The starting design is a 67-residue helical minibinder that lays its first helix along its target, a LuxR-family two-component transcriptional regulator from Enterobacteriaceae.

Target sequence: MEDVVYVIDDDDAYRLYVVKLLMAIGYQTFDFKNAEEFLSCPIVDHPSCLILEINTSDTNGFDVIEALKERGCTIPIIILTMTNSIPLCVQAMKAGVRDFLTKPVEPEQLINVVKDVLIEATNNFLEQQRIFELCKNYQALTRREKQTFELAINGLQNKQIASELGISEITVKVHRRRVMDKMQVRTLADLVHAAGTLQIGKSRCPPRKRY

Starting design: SAEARRRVAEFLRESRRLLRENGHTPEELMERLSAAGYTPEQPDASIQSPRRFRRFMRTLRRILRRR

This is the structural model for those sequences.
């Protein structure tokens, strides 16, 4: 499945030009003449970005950015607009967009910006999938397995864990094996890395996925 | 104009670098520009003149320097 680029622009000719350019280099593109059309469609579960014209006749393009934030959507956004405005550029930075380009844009410049943004989007997508799977695996641990996990990542040996939990060392070995199996790791070092990713021992809240 | 587009691009690149290097936020950028005497409209006038833009960019670098 190719990476996806969404395009919102009420200028039909320029929107079609952008779509053709991106399709020619291998991206799947979906285009919309206004924000309402875009916001009524689900975002694909795949690395993607949005090219957004903020100066449309119908809507304030920053409302699109806000609506995506409210839905927990973190796809990177590139503004591509007619307006050369430093205040607008600052507003875009405050809104968290990844780039701000003014028309006419050189084809190579647009392609390079999209490539860089989609590389980042892909890395973030894969990392969020890994965090989601780790979180799911951690939540499948029993209470005792979570206690064993936390003590093991702090460097306690089986006898020390047994003493802390008031159970036998044999029971700790069983719990520890189950933790390693459920967390899908082979080494204590990998378990410690997983704990760091989930922020166990510092924050009581594992990462939450928004949809 | 092509020149105005290049200046907006330079502004974006430089302001992001300065904010990152000095630990400031985009929100602080406008606050600091206002404190330096720039109205919201004055930066746009600056992108139309090379002389004004160079002065504006010098001010930008100065105000984003860590206090």
């Amino acid at each position: 499945m190719e990476d996806v680029v969404y395009v919102i622009d009420d200028d039909d000719a320029y929107r079609l030009y952008v779509v053709k350019l991106l399709m020619a280099i291998g991206y799947q593109t979906f285009d919309f003449k206004n924000a309402e059309e875009f916001l009524s469609c689900p975002i694909v579960d795949h690395p993607s970005c949005l090219i957004l014209e903020i100066n449309t006749s119908d809507t304030n393009g920053f409302d699109v950015i806000e609506a995506l934030k409210e839905r927990g959507c973190t796809i990177p956004i590139i503004i591509l607009t007619m307006t050369n405005s430093i205040p607008l550029c600052v507003q875009a930075m405050k809104a968290g967009v990844r780039d701000f380009l003014t028309k006419p844009v050189e084809p190579e410049q647009l392609i390079n910006v999209v490539k860089d943004v989609l590389i980042e989007a892909t890395n973030n997508f894969l990392e969020q999938q890994r965090i989601f799977e780790l979180c799911k695996n951690y939540q499948a641990l029993t209470r005792r397995e979570k206690q064993t996990f936390e003590l093991a990542i702090n460097g306690l040996q089986n006898k020390q864990i047994a003493s802390e939990l008031g159970i036998s060392e044999i029971t700790v070995k069983v719990h520890r094996r189950r933790v390693m199996d459920k967390m899908q790791v082979r080494t204590l070092a990998d378990l410690v890395h997983a704990a760091g990713t989930l922020q166990i021992g510092k924050s009581r809240c594992p990462p939450r996925k928004r949809y | 104009s092509a020149e105005a587009r290049r200046r907006v691009a330079e502004f974006l690149r430089e302001s992001r670098r300065l904010l990152r290097e000095n630990g400031h936020t985009p929100e602080e950028l406008m606050e600091r520009l206002s404190a330096a005497g720039y109205t919201p409209e004055q930066p746009d006038a600056s992108i139309q003149s090379p002389r004004r833009f160079r002065r504006f960019m010098r001010t930008l670098r100065r105000i984003l320097r860590r206090r």

The binder's V8, F11 and L12 cover a hydrophobic patch formed by the target's I86, C89, V90, M93 and F100. Helix 2 meets the target around V90, M93 and K94, while helices 3 and 4 close in around its I86. All structures and effects on binding here are computed, not measured. Each swap is made in the best design so far, the parent.

The M30E variant is predicted to bind far less tightly than the parent. In helix 2, M30 rests against the target's V90. The glutamate variant has no reliable modelled pose, so contacts cannot explain the drop, and the methionine stays.

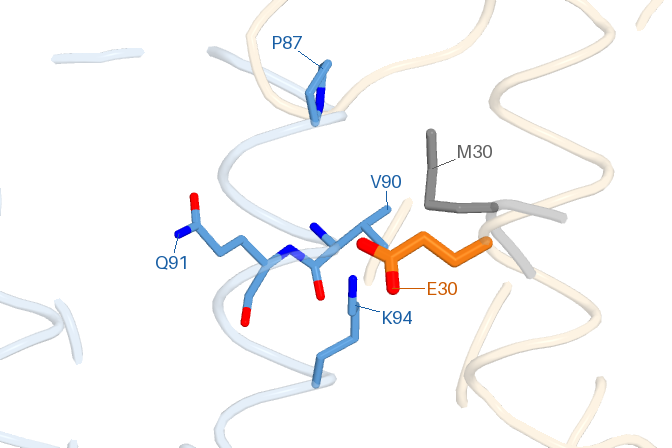
M30E laid onto the parent's pose, with the old side chain in gray, the new one in orange and target P87, V90, Q91 and K94 in blue. Only one of the repeated predictions is pictured each time, with dashes for its possible hydrogen bonds; only those that persist from model to model count as bonds in the text.

The L12F variant shows improved predicted binding. Leucine touches the target's C89, M93 and F100; the ring keeps these and extends to A92, V97, R98 and D99. The binder's R13 also gains a salt bridge to target D99, while its R16 and D44 lose hydrogen bonds. Either fuller packing or the rearrangement nearby could account for the gain. This design becomes the parent.

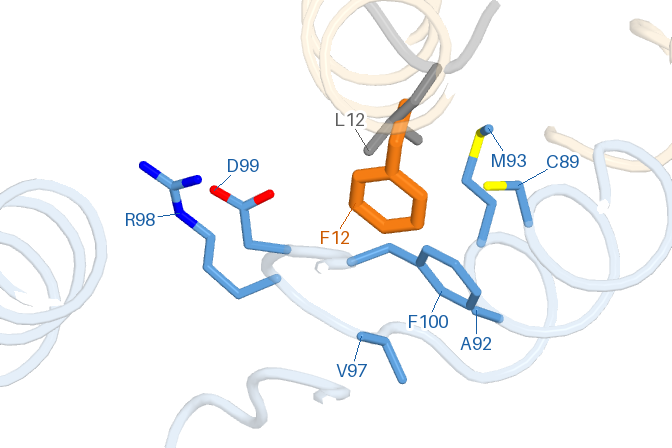
L12F among target C89, M93, V97, R98, D99 and F100.

A9H is predicted to outperform the parent. Alanine only grazes the target's F100 and Q109, whereas histidine hydrogen-bonds to D99 and Q109 and lies against L101. It probably helps by supplying polar partners at the edge of the hydrophobic patch. The parent now carries L12F+A9H.

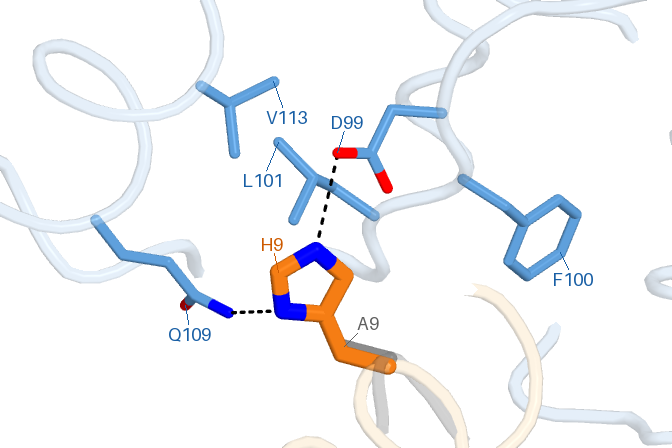
A9H beside target D99, L101 and Q109.

With M30E, now in this parent, computed binding comes out about equal. Glutamate keeps the methionine's contact with target V90 and adds a salt bridge to K94, for no net benefit, so it is not kept. The earlier drop seems to reflect that background or its uncertain pose more than any general intolerance of charge here.

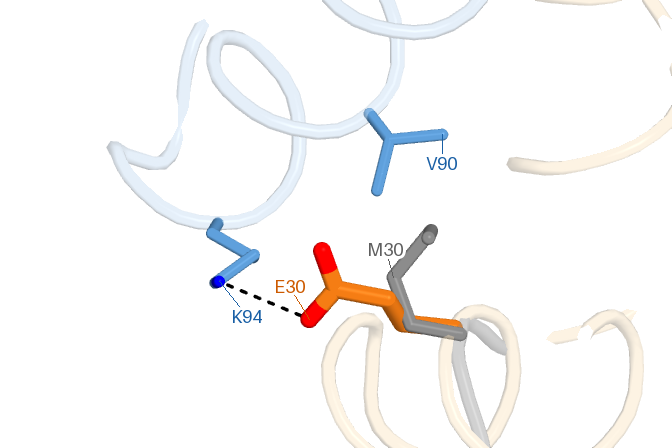
M30E with target V90 and K94.

In the R5A variant, predicted recognition of the target is intact. Arginine lies along the target's T102 and P104 and hydrogen-bonds to the P104 backbone; alanine reaches only T102. The arginine's extra contacts appear dispensable, but removing them brings no gain and the parent stands.

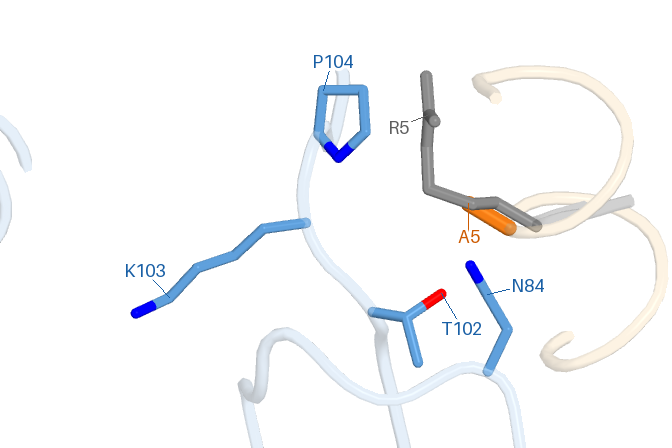
R5A near target T102, K103 and P104.

The E27H design is modelled to bind about as tightly as the parent. Both side chains lean on the target's K94. The glutamate forms no salt bridge with that lysine, which may be why its charge is not missed. E27 is retained.

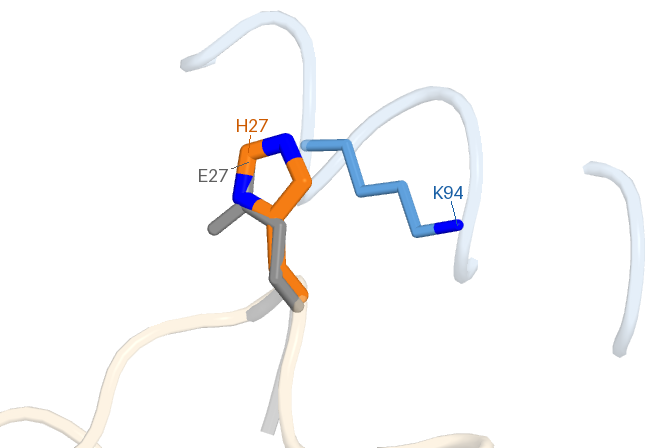
E27H next to target K94.

The A4L variant shows essentially unchanged predicted binding. Alanine hydrogen-bonds to target N84 through its backbone, while leucine merely brushes that residue, and the binder's H9 loses its packing against target Q109. The larger side chain seems to find nothing to fill and is not carried forward.

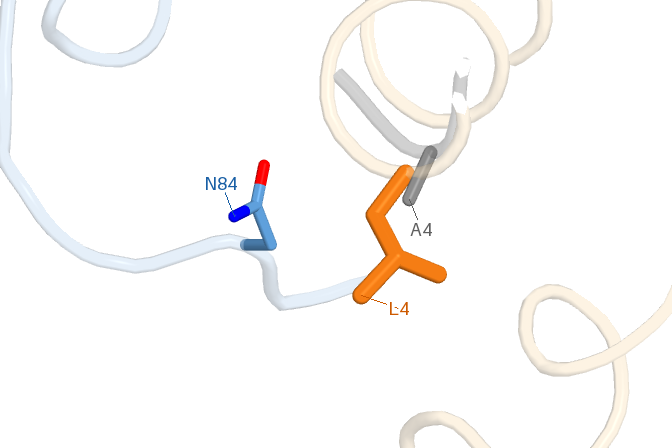
A4L next to target N84.

I47L is expected to perform like the parent. Either isomer at this helix 3 position contacts the target's I86, suggesting that the branching matters little. The parent keeps its isoleucine.

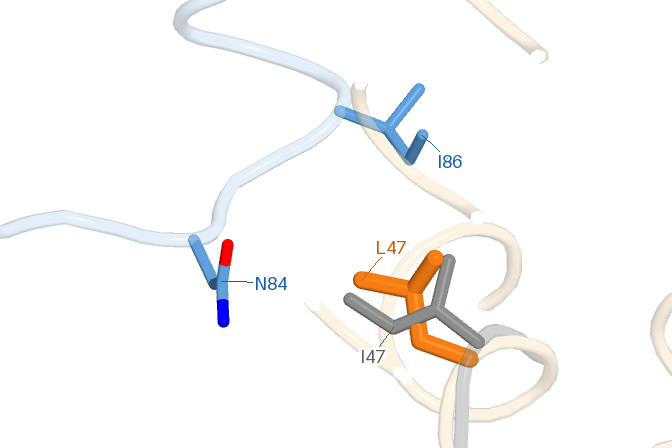
I47L with target N84 and I86.

With S15A, computed binding is about level with the parent's. Alanine sits against the target's M93 just as serine does, so the hydroxyl probably adds little beside this nonpolar side chain. The swap is not kept.

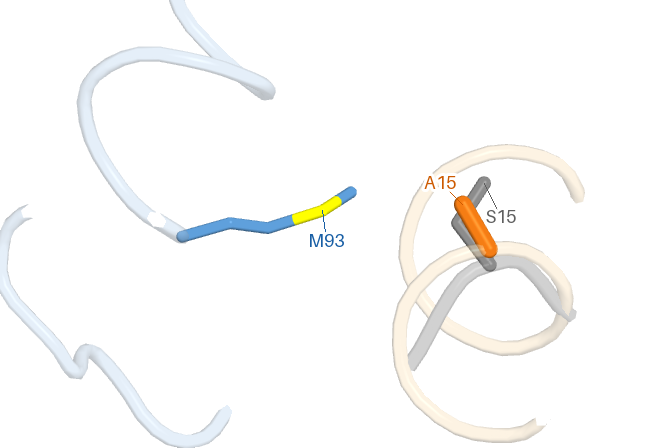
S15A beside target M93.

In the M30W variant, modelled recognition of the target holds steady. Tryptophan only skims target V90, where methionine makes full contact, and the binder's F11 and E27 lose touch with target M93 and K94, respectively. As with glutamate in this parent, position 30 looks permissive, and M30 stays.

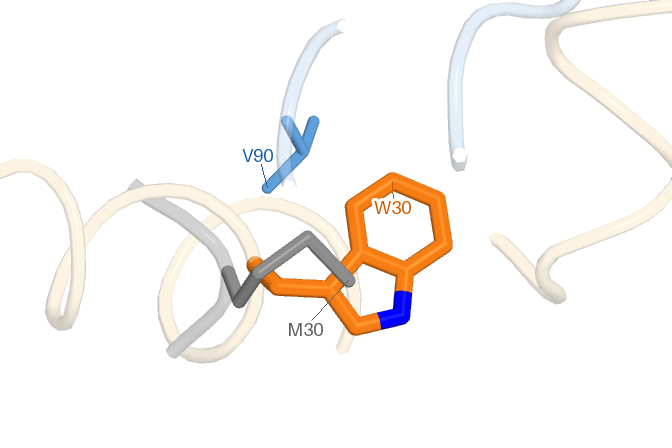
M30W beside target V90.

The P26W variant is predicted to bind far less tightly than the parent. In helix 2, proline nestles against the target's M93 and K94, but tryptophan keeps only K94. The binder's neighbouring E27 and L29 also lose their contacts with K94 and M93. The likely reading is that the bulky ring stops this part of the helix from seating closely. Proline is retained.

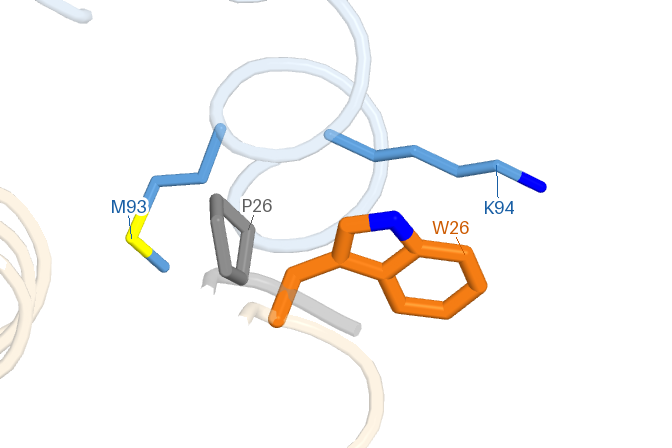
P26W with target M93 and K94.

The R5L variant shows reduced predicted binding. Leucine still touches the target's T102 and P104 and adds N84, but lacks the hydrogen bond to the P104 backbone. Alanine also lacks that bond and pays no penalty, so its loss cannot be the whole reason. A branched hydrophobe may suit this fairly polar spot poorly, though the contacts do not settle it. R5 stays.

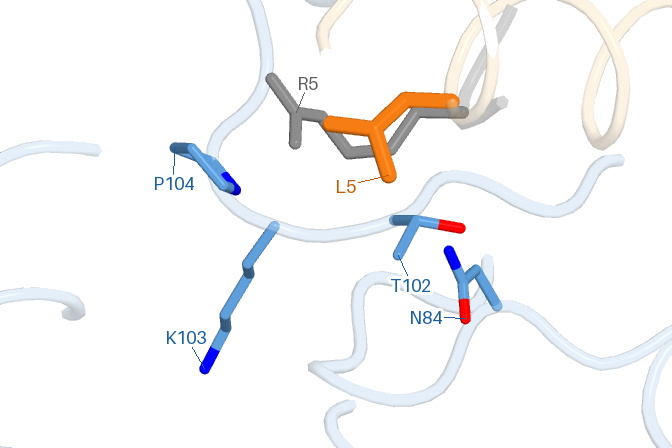
R5L near target N84, T102 and P104.

H9L is predicted to underperform the parent. Leucine preserves the contact with target L101 but cannot hydrogen-bond to D99 or Q109. The salt bridges from binder R13 to target D116 and from binder R16 to target E120 go too. Together with the alanine result, this suggests that histidine's polar ring matters more than bulk alone, and H9 is kept.

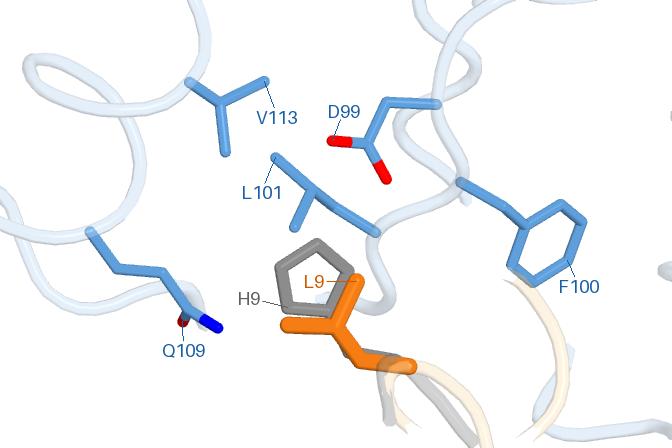
H9L beside target D99, L101 and Q109.

With D44L, computed binding comes out weaker than for the parent. From helix 3, aspartate hydrogen-bonds to the target's S85 and the backbone of I86, and touches P87. Leucine gives all this up for a glancing contact with target N84. Exposed backbone amides at the start of a helix welcome an acceptor, which is plausibly what the leucine lacks here. D44 remains.

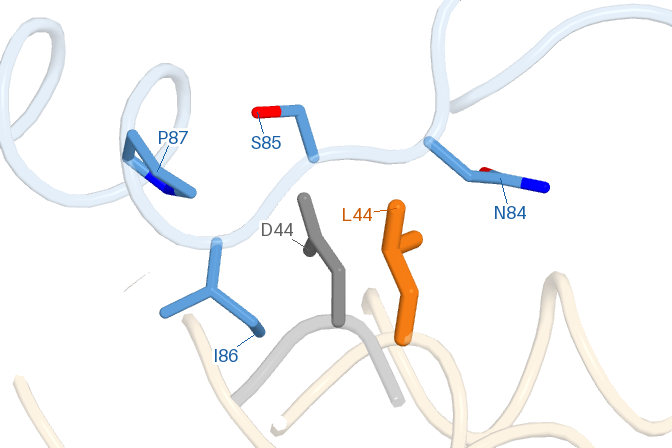
D44L with target N84, S85, I86 and P87.

In the F11L variant, predicted recognition of the target is far poorer. Phenylalanine spans the target's I86, C89, V90 and M93, while leucine reaches only I86. Being hydrophobic is apparently not enough without the breadth to cover this face of the target helix. The parent keeps F11.

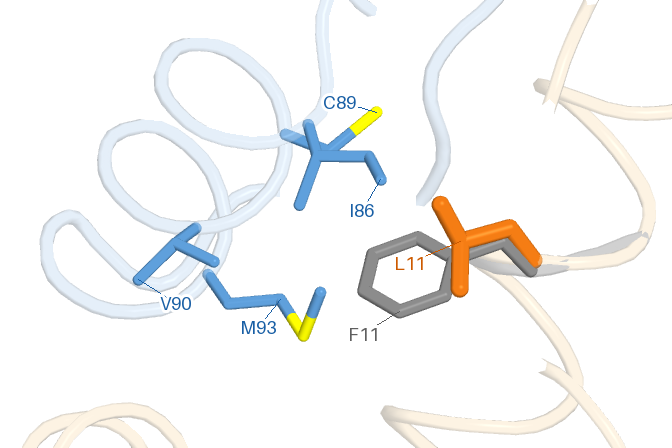
F11L among target I86, C89, V90 and M93.

The D44N design is modelled to bind about as tightly as the parent. Asparagine loses the hydrogen bond to target S85 and the contact with P87, but still lies against S85 and bonds to the I86 backbone. Set beside the leucine result, this points to the backbone bond as more important than the charge. The parent is unchanged.

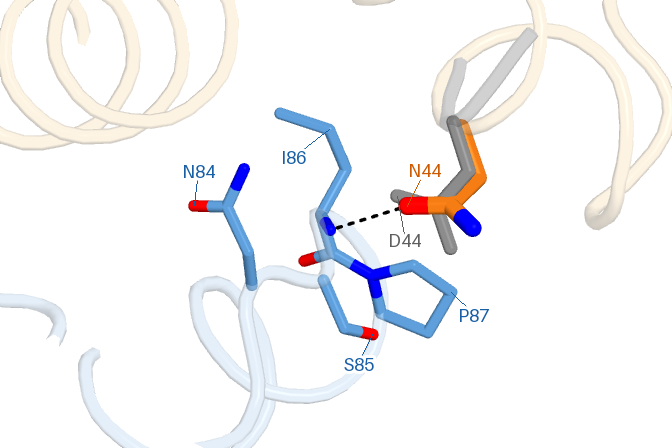
D44N with target N84, S85, I86 and P87.

The V8A variant shows about the same predicted binding as the parent. Valine touches the target's N84 and F100, alanine only N84. Small shifts elsewhere may compensate, with binder F12 reaching target A92 and binder Y38 reaching target I86. Valine stays.

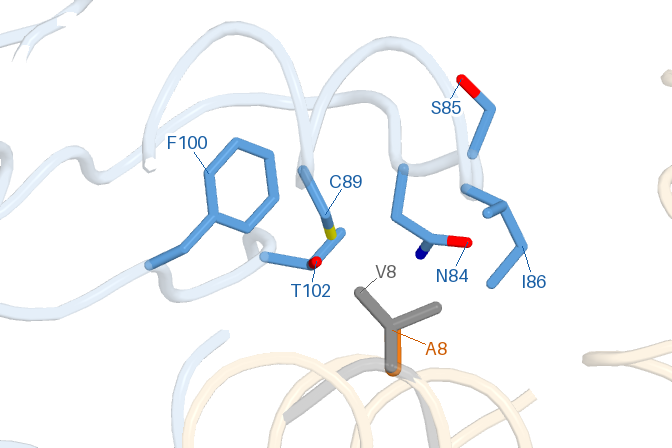
V8A near target N84, I86, C89 and F100.

F12G is computed to perform like the parent. The ring's broad contact with the target's C89, M93 and V97 through F100 shrinks to a faint touch on C89 and M93. Meanwhile the binder's R16 leaves target E120, settles against M93 and D99, and hydrogen-bonds to the R98 backbone. That may make up for the missing ring, but the contacts do not fully explain why glycine matches phenylalanine when leucine, in the starting background, falls short. F12 is retained.

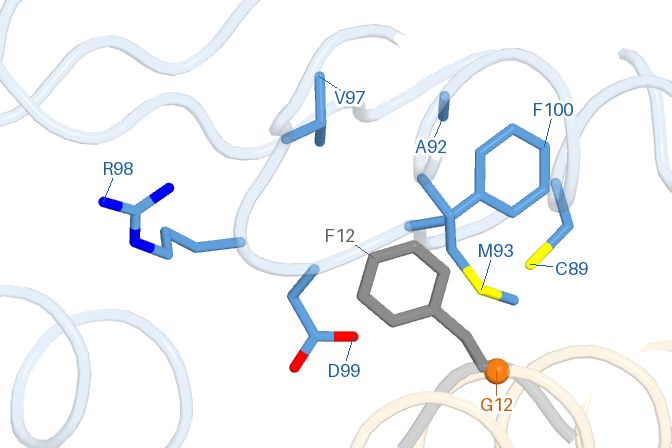
F12G among target C89, M93, V97, R98, D99 and F100.

The best design overall is L12F+A9H, which has a confidently modelled interface and is predicted to bind far better than the start.

Final design: SAEARRRVHEFFRESRRLLRENGHTPEELMERLSAAGYTPEQPDASIQSPRRFRRFMRTLRRILRRR

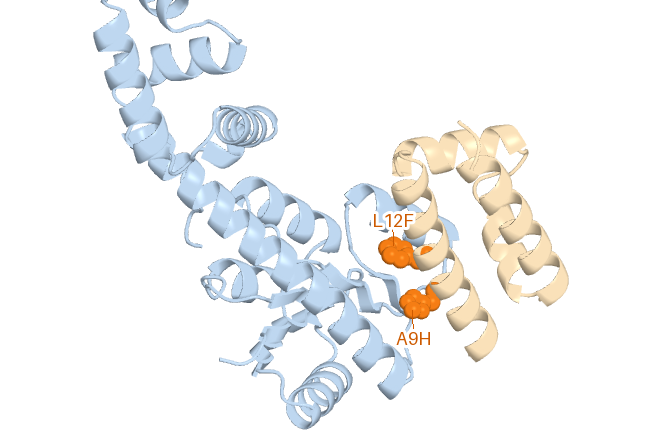
The whole final complex, with the target in pale blue, the binder in pale orange and the L12F and A9H side chains as orange spheres.

The predictions favor a binder that covers the target's hydrophobic helix face, from I86 to M93, and satisfies the polar groups at its edges. On the binder, that means a broad aromatic at position 11 and a compact residue, here proline, at 26. It also means histidine at 9 to hydrogen-bond with target D99 and Q109, and an acceptor at 44, aspartate or asparagine, for the target's I86 backbone. Phenylalanine is preferred to leucine at 12, although the ring is not indispensable in the final background.

Binder positions 4, 8, 15, 27, 30 and 47 tolerate the single swaps tried in that background, and position 5 accepts alanine. The predictions argue most strongly against shrinking F11 to leucine or putting tryptophan at 26, and also against leucine in place of the polar residues at 5, 9 and 44. Glutamate at 30 calls for caution, since it is tolerated with L12F+A9H but not in the starting design.